# Editing a nanobody against a salmonid FHA domain

Target, an FHA domain-containing protein from Salmoninae: DDIFHGRSQPWGKLVKVDSQSEVLLVNRECTVGRRKGCDLSFPANKLVSGDHCKIVQDKSSGLVWLEDTSTNGTVINMSKLVKKQIHMLQNGDVIYFVYRKNEPEQSTFFFLF

Starting nanobody: QVQLVESGGGLVQAGDSLRLACAASGITGRIIMMGWFRQAPGKEREYIARIIWFGGIGYYADSVKGRYTISRDNAKNTAYLQMNSLKPEDTANYYCAASIIIRDGSDRFVEFYWGQGTQVTVSS

In silico complex, binder last:
């Protein structure tokens, strides 16, 4: 990861809807999944795929998107993301990694620039 | 059982203002987000605005930005859509929608809910 003179500026954040805890988005990619190696990891949540999705910023264009690789899809706002598709993220999007299933840990986040 | 009820629709003149309300009842958990969509005859349903419940921050489609304001009353579980400078092309059936965490004992999950709609007609 590229850290210039100890300065690494987030380009966005994920805010957990029930606890308000934050995950800062600093690197080009933020990996999300059950696997412990993911940047945002849910190792105890079996409803989250091992490699569920990633959130990517293209520095040259400034565009941000979510690339889904999950078994059941990732839901954004009030629509369902189809598996293996890309969704261009907007400020204030709400991301549901698990939808309509009981889960051991809440996995719904706001995406903010 | 969660229920969303819209109110405040009606017939108005171009340039007028109108305030829609969407009241949610039967909630056993937490509202994540409420929003408004509209559907004019012969057209697909169009996203208008949404409000993130925690913090109360609104987001808007370009077609209504600057004219509409979304807000909420947390105590009443109600979202409001203030529509100013109405145009005939704003004529549509306006639907409220909500994303809500439902709690059932130790279980919780997210559901989406839709209202039945309220008609707004803007005459020239």
């Amino acid at each position: 990861d590229d850290i210039f003179h100890g300065r690494s500026q987030p380009w966005g954040k994920l805010v957990k809807v029930d606890s308000q805890s934050e995950v800062l988005l600093v690197n080009r990619e933020c990996t999300v999944g059950r696997r412990k190696g993911c940047d945002l990891s849910f190792p105890a949540n079996k409803l989250v795929s091992g490699d569920h999705c990633k959130i990517v910023q293209d520095k040259s264009s400034g565009l941000v998107w979510l690339e889904d690789t999950s078994t059941n899809g990732t839901v954004i706002n009030m629509s369902k993301l189809v598996k293996k598709q890309i969704h261009m993220l907007q400020n204030g999007d709400v991301i549901y990694f698990v939808y309509r299933k009981n889960e051991p840990e809440q996995s719904t986040f706001f995406f903010l620039f | 059982q969660v229920q969303l009820v819209e109110s405040g629709g009606g017939l108005v003149q171009a340039g007028d203002s109108l305030r829609l309300a969407c009241a949610a009842s039967g909630i056993t958990g937490r509202i994540i987000m409420m929003g408004w969509f509209r559907q004019a005859p012969g057209k697909e349903r169009e996203y208008i605005a949404r409000i993130i419940w925690f913090g109360g921050i609104g987001y808007y489609a370009d077609s209504v930005k600057g004219r509409y304001t979304i807000s909420r009353d947390n105590a009443k579980n109600t979202a409001y859509l203030q529509m100013n400078s109405l145009k005939p092309e704003d004529t549509a059936n306006y639907y409220c929608a909500a994303s809500i965490i439902i709690r059932d004992g130790s279980d919780r999950f997210v559901e989406f809910y839709w209202g039945q709609g309220t008609q707004v007609t803007v005459s020239s």

The site spans several strands and their neighbouring loops. Target Met78, Val94, Tyr96 and Phe110 offer hydrophobic surface, bordered by polar groups such as target Asp18, Asn77 and Asp93.

All structures and binding outcomes here come from computation, not experiment. Each candidate is built on the best design so far, called the reference. Numbering is sequential along each chain rather than by an antibody scheme, and residues belong to the nanobody unless marked as the target's.

## 1. R50S/V110E/F112M

Arg50 forms a salt bridge with target Asp93, Val110 touches target Tyr96, and Phe112 nestles against target Val75, Met78, Tyr96 and Tyr99. Once these edits are introduced, the predicted interaction weakens. No reliable bound structure emerges, so the loss cannot be traced to particular contacts.

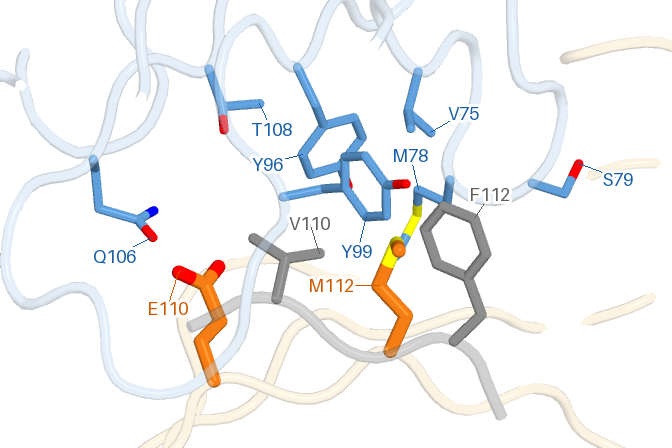
F112M and V110E near target Met78, Tyr96 and Tyr99, with old side chains gray, new ones orange and target residues blue. These views use one predicted model apiece and draw its polar contacts as dashes; some don't hold up in repeat predictions, and the text doesn't count them.

## 2. M33E/I52L/E111D

Met33 lies against target Asn77, Met78 and Val94, and Ile52 against target Phe110, while Glu111 has no stable partner. The prediction flags a large affinity gain, and this candidate becomes the reference.

Glu33 still packs against target Met78 and Val94 and adds a hydrogen bond to target Tyr96. Asp111 pairs with target Arg100, Leu52 makes only glancing contact, and Arg50 loses its salt bridge. The new polar contacts may explain the gain, although no edit is isolated.

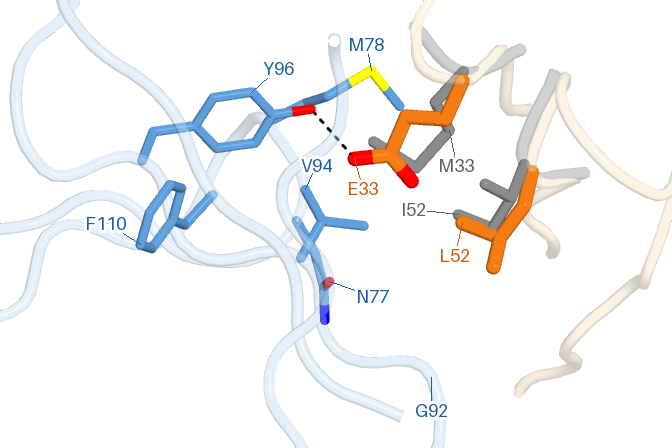
M33E and I52L near target Met78, Val94, Tyr96 and Phe110.

## 3. A98L/F109E/F112I

Ala98 grazes target Met78, Phe109 rests on target Arg100, and Phe112 covers the patch around target Tyr96. For this variant, we would expect much weaker binding than the reference's. Leu98 adds no contact, Glu109 pairs with target Arg100, and Ile112 reaches only target Met78. Lost aromatic packing plausibly outweighs the new salt bridge.

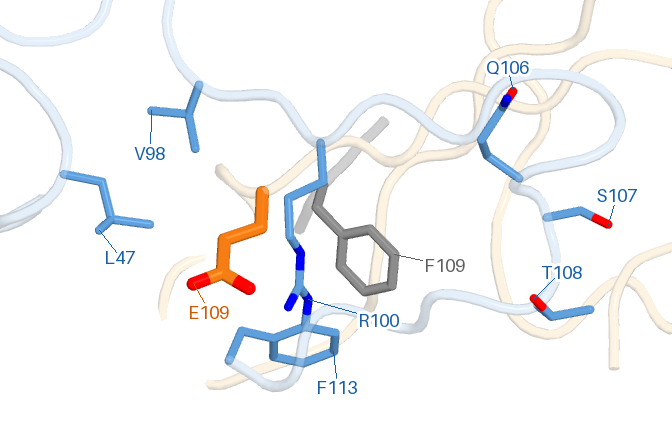
F109E near target Val98, Arg100 and Gln106.

## 4. E33D/F54I/D111N

Glu33 hydrogen-bonds to target Tyr96, Phe54 contacts target Gln20, and Asp111 pairs with target Arg100. Judged against the reference, these edits greatly diminish predicted binding. The pose shifts, both polar links disappear, and Ile54 only brushes target Gln20. Aspartate, one methylene shorter than glutamate, may be too short at position 33.

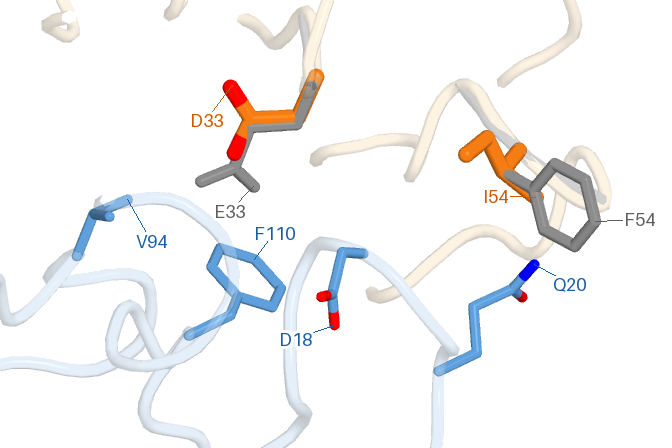
E33D and F54I near target Gln20, Val94 and Phe110, with the old binder overlaid on the new pose.

## 5. D107P/F112D

Asp107 has no lasting contact, whereas Phe112 sits among target Val75, Met78, Tyr96 and Tyr99. With this pair of edits, modelled binding worsens sharply. The nanobody cannot be placed with confidence. A charge facing that hydrophobic patch is probably costly, and proline may also distort CDR3.

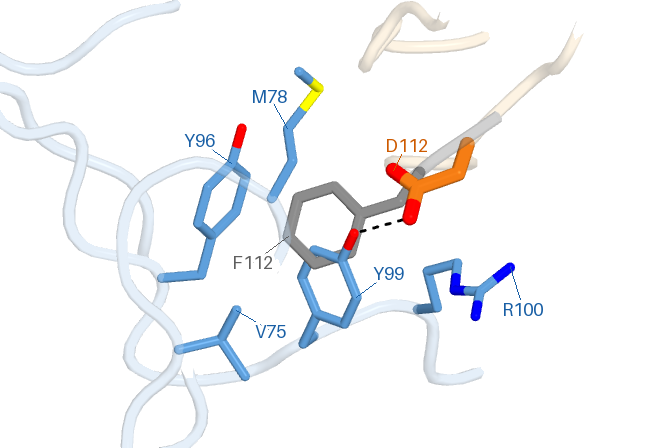
F112D near target Val75, Met78, Tyr96 and Tyr99.

## 6. R50H

Arg50 touches target Met78 and hydrogen-bonds to target Asn77 and the backbone of target Gly92. Once R50H is introduced, the predicted interaction persists at about the same strength, and the reference stands. His50 keeps only the backbone bond, while Arg108 gains a salt bridge to target Glu105 and Asp111 loses its own. These changes may roughly cancel.

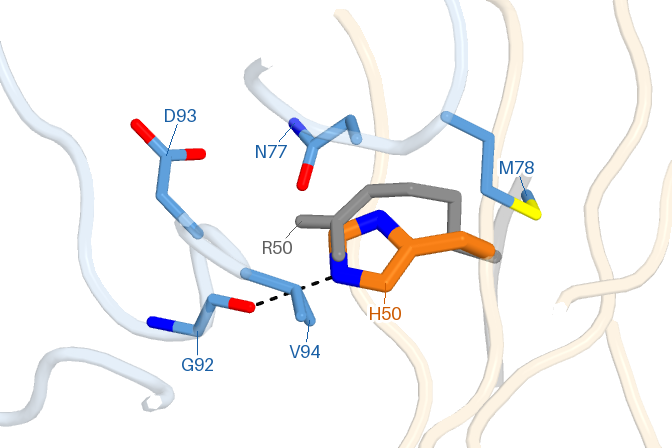
R50H near target Asn77, Gly92 and Asp93.

## 7. D104R/D107K

Neither of these CDR3 aspartates contacts the target consistently. The calculation flags an affinity gain, making this candidate the reference. Arg104 and Lys107 also lack stable partners, so direct contacts do not explain it. Elsewhere, Arg50 regains its salt bridge to target Asp93, and Asp111 trades target Arg100 for target Lys101. A more positive loop might suit the site's acidic residues.

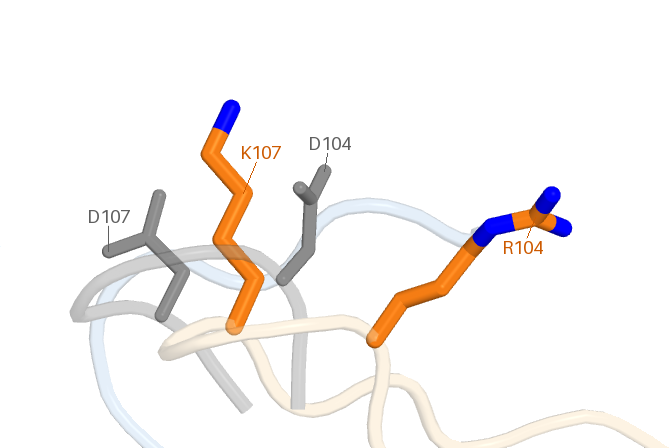
D104R and D107K, with the old binder overlaid on the new pose and no target residue close enough to draw.

## 8. E33L/I101N

Glu33 bonds to target Tyr96, and Ile101 leans on target Asp18. We would expect this variant to bind far more weakly than the reference. Leu33 still meets target Met78 and Val94 but cannot form the hydrogen bond, and Asn101 scarcely reaches target Asp18. Packing alone may be insufficient at position 33, though either edit could be responsible.

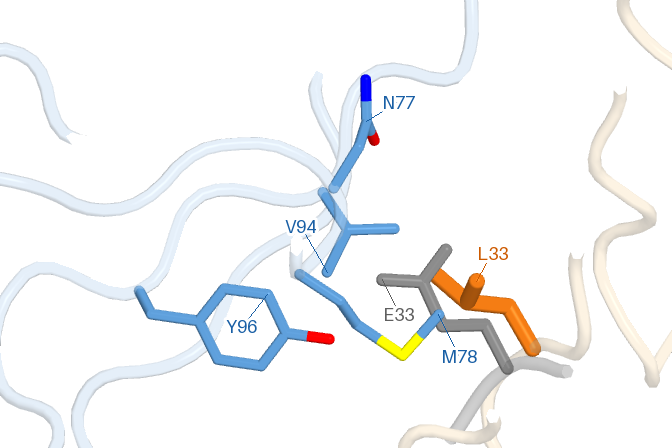
E33L near target Asn77, Met78, Val94 and Tyr96.

## 9. L52F

Leu52, in CDR2, now rests against target Phe110. Judged against the reference, L52F confers much poorer predicted binding. Phe52 touches both target Val94 and Phe110, but Ile101 loses its packing with target Asp18. The larger ring may disturb the fit elsewhere, so added local contact need not help.

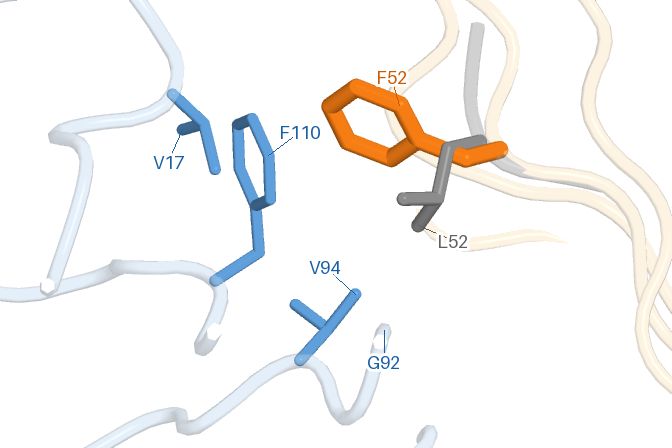
L52F near target Val94 and Phe110.

## 10. R50L/L52I

Arg50 makes polar links to target Asn77, Gly92 and Asp93, and Leu52 meets target Phe110. The computed consequence is that binding worsens greatly. Leu50 retains only packing against target Asn77, and Ile52 merely skims the surface. Position 50 probably needs hydrogen-bonding capacity, which histidine preserves, although looser packing at 52 may contribute.

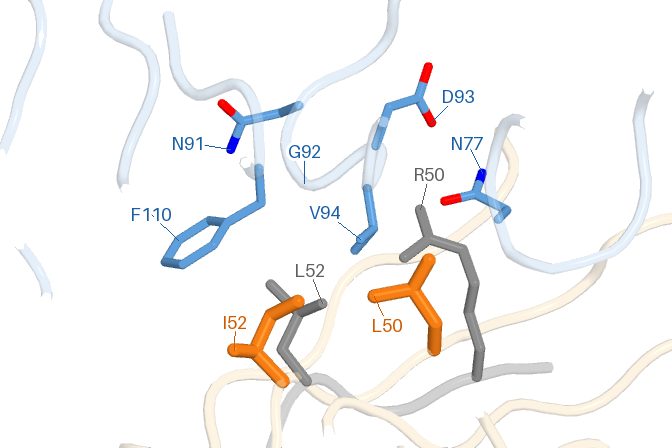
R50L and L52I near target Asn77, Gly92, Asp93 and Phe110.

## 11. R30K/E33D/R108V

Arg30 bonds to the backbone of target Val17, Glu33 bonds to target Tyr96, and Arg108 pairs with target Asp18. Once these edits are introduced, the modelled interaction weakens severely. All three links vanish, and a new backbone hydrogen bond between Val108 and target Glu105 apparently cannot compensate.

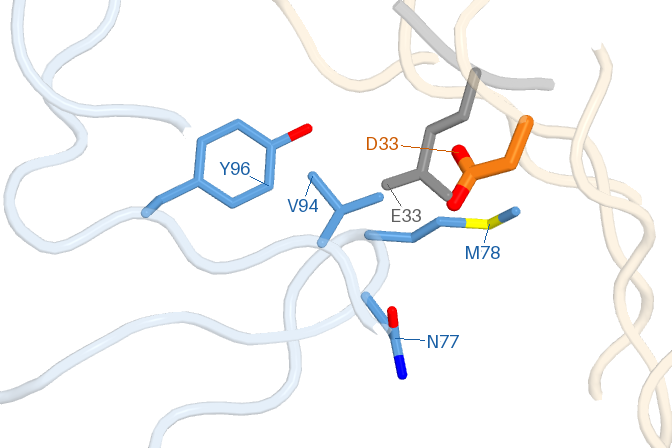
E33D near target Met78, Val94 and Tyr96.

## 12. Y59W

Tyr59, in CDR2, lies over target Asn91 and Gly92. Y59W is flagged for a predicted affinity gain and joins the reference.

Trp59 itself only grazes target Gln90, and Arg50 loses its bond to target Gly92. However, Ile32 gains contact with target Val94, Glu33 with target Asn77, and framework Tyr47 with target Ser79. The benefit therefore seems indirect, arising from how the surrounding interface settles.

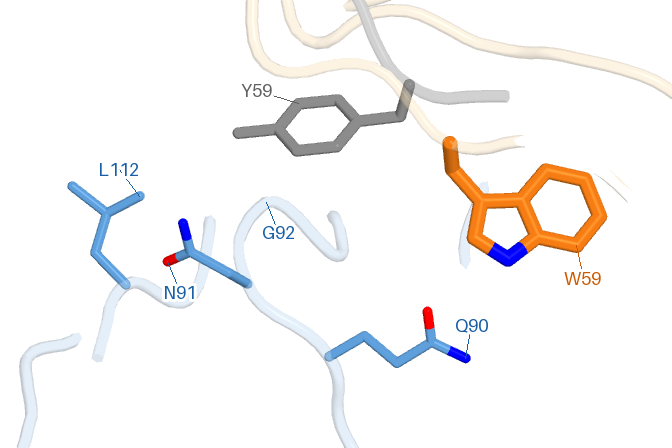
Y59W near target Gln90, Asn91 and Gly92.

## 13. I57A

Ile57 lightly touches target Asn91, Gly92 and Leu112. For the I57A variant, we would expect binding far weaker than the reference's. Ala57 has no stable contact, but so small a loss hardly explains the result. Isoleucine may help support the shape of CDR2.

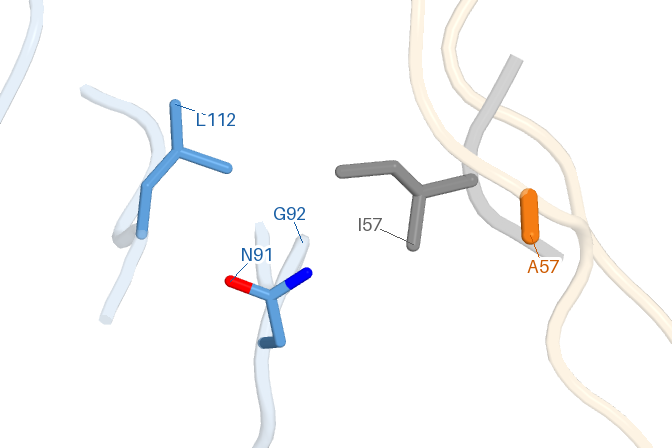
I57A near target Asn91, Gly92 and Leu112.

## 14. I32G/I101K/F112L

Ile32 contacts target Val17 and Val94, Ile101 contacts target Val17 and Asp18, and Phe112 contacts target Met78, Tyr96 and Tyr99. Against the reference, these edits confer greatly diminished predicted binding. No dependable pose is found, perhaps because several hydrophobic supports change together.

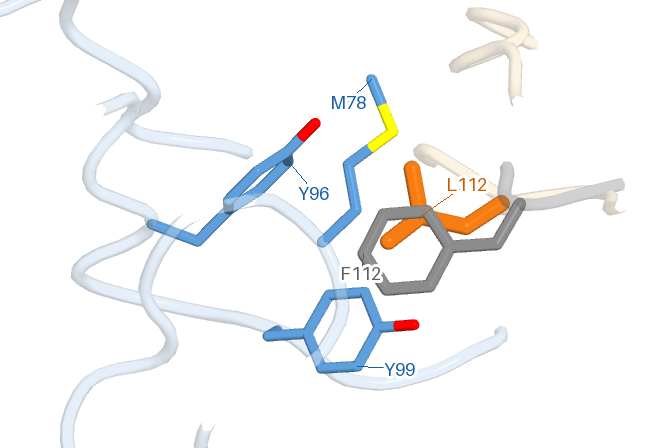
F112L near target Met78, Tyr96 and Tyr99.

## 15. E33M/W59Y

Both edits restore starting residues, replacing Glu33, which bonds to target Tyr96, and Trp59, which brushes target Gln90. In the model, binding worsens substantially. Met33 preserves the packing without the hydrogen bond, Tyr59 returns to target Asn91 and Gly92, and the framework loses target Ser79. The drop exceeds the earlier gain from Y59W, suggesting that Glu33 also matters.

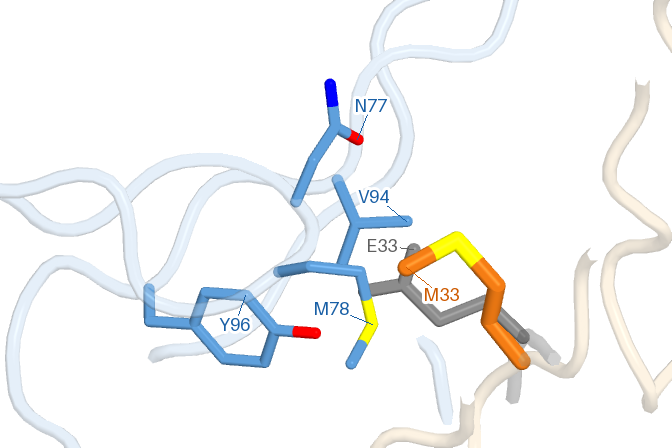
E33M near target Asn77, Met78, Val94 and Tyr96.

## 16. L52E

Leu52 sits against target Gly92 and Phe110. Once L52E is introduced, the predicted interaction weakens greatly. Glu52 keeps only target Phe110, and Phe109 loses target Glu103 and Pro104. Stripping water from a carboxylate beside a nonpolar ring, with no polar partner, is a likely cost.

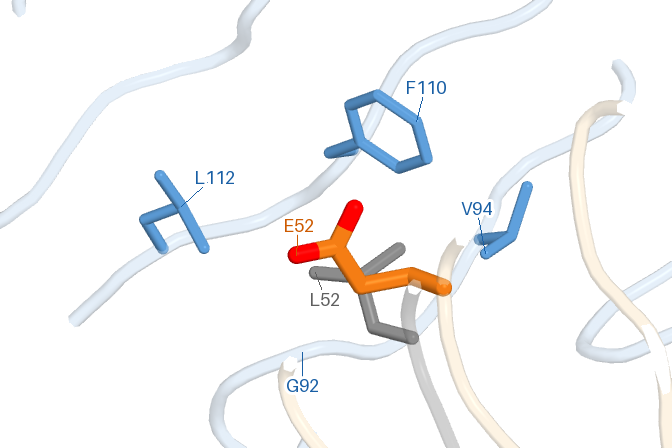
L52E near target Gly92, Val94 and Phe110.

## The resulting design

Candidate 12 is best overall, with far stronger predicted binding than the start. It carries M33E/I52L/Y59W/D104R/D107K/E111D.

Final sequence: QVQLVESGGGLVQAGDSLRLACAASGITGRIIEMGWFRQAPGKEREYIARILWFGGIGWYADSVKGRYTISRDNAKNTAYLQMNSLKPEDTANYYCAASIIIRRGSKRFVDFYWGQGTQVTVSS

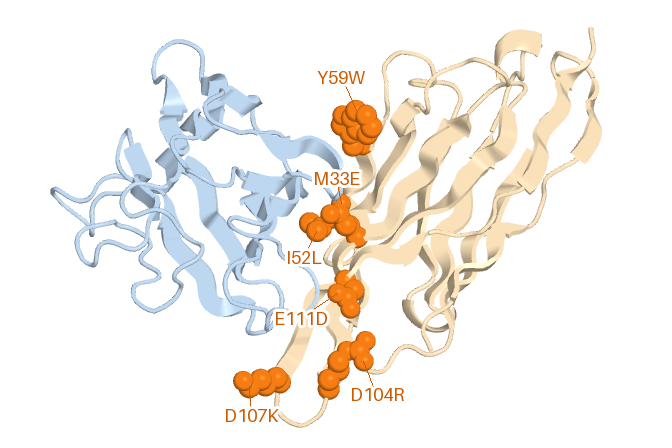
The final complex, with the target pale blue, the binder pale orange and side chains that differ from the start as orange spheres.

## What this target wants

The predictions favor hydrophobic packing combined with well-placed polar groups. Position 112 appears to need an aromatic ring against target Met78, Tyr96 and Tyr99. Glutamate at 33 both packs and reaches target Tyr96 for a hydrogen bond, which aspartate, leucine and methionine do not make. Both lessons rest on combined edits.

In CDR2, the predictions favor a hydrogen-bonding side chain at 50, leucine at 52 against target Phe110, isoleucine at 57 and tryptophan at 59. They also support keeping Ile32 and Ile101 beside target Val17, and making 104 and 107 basic as a pair. They disfavor an aromatic ring or negative charge at 52, trimming 57 to alanine, and combinations that give up Glu33 or Phe112.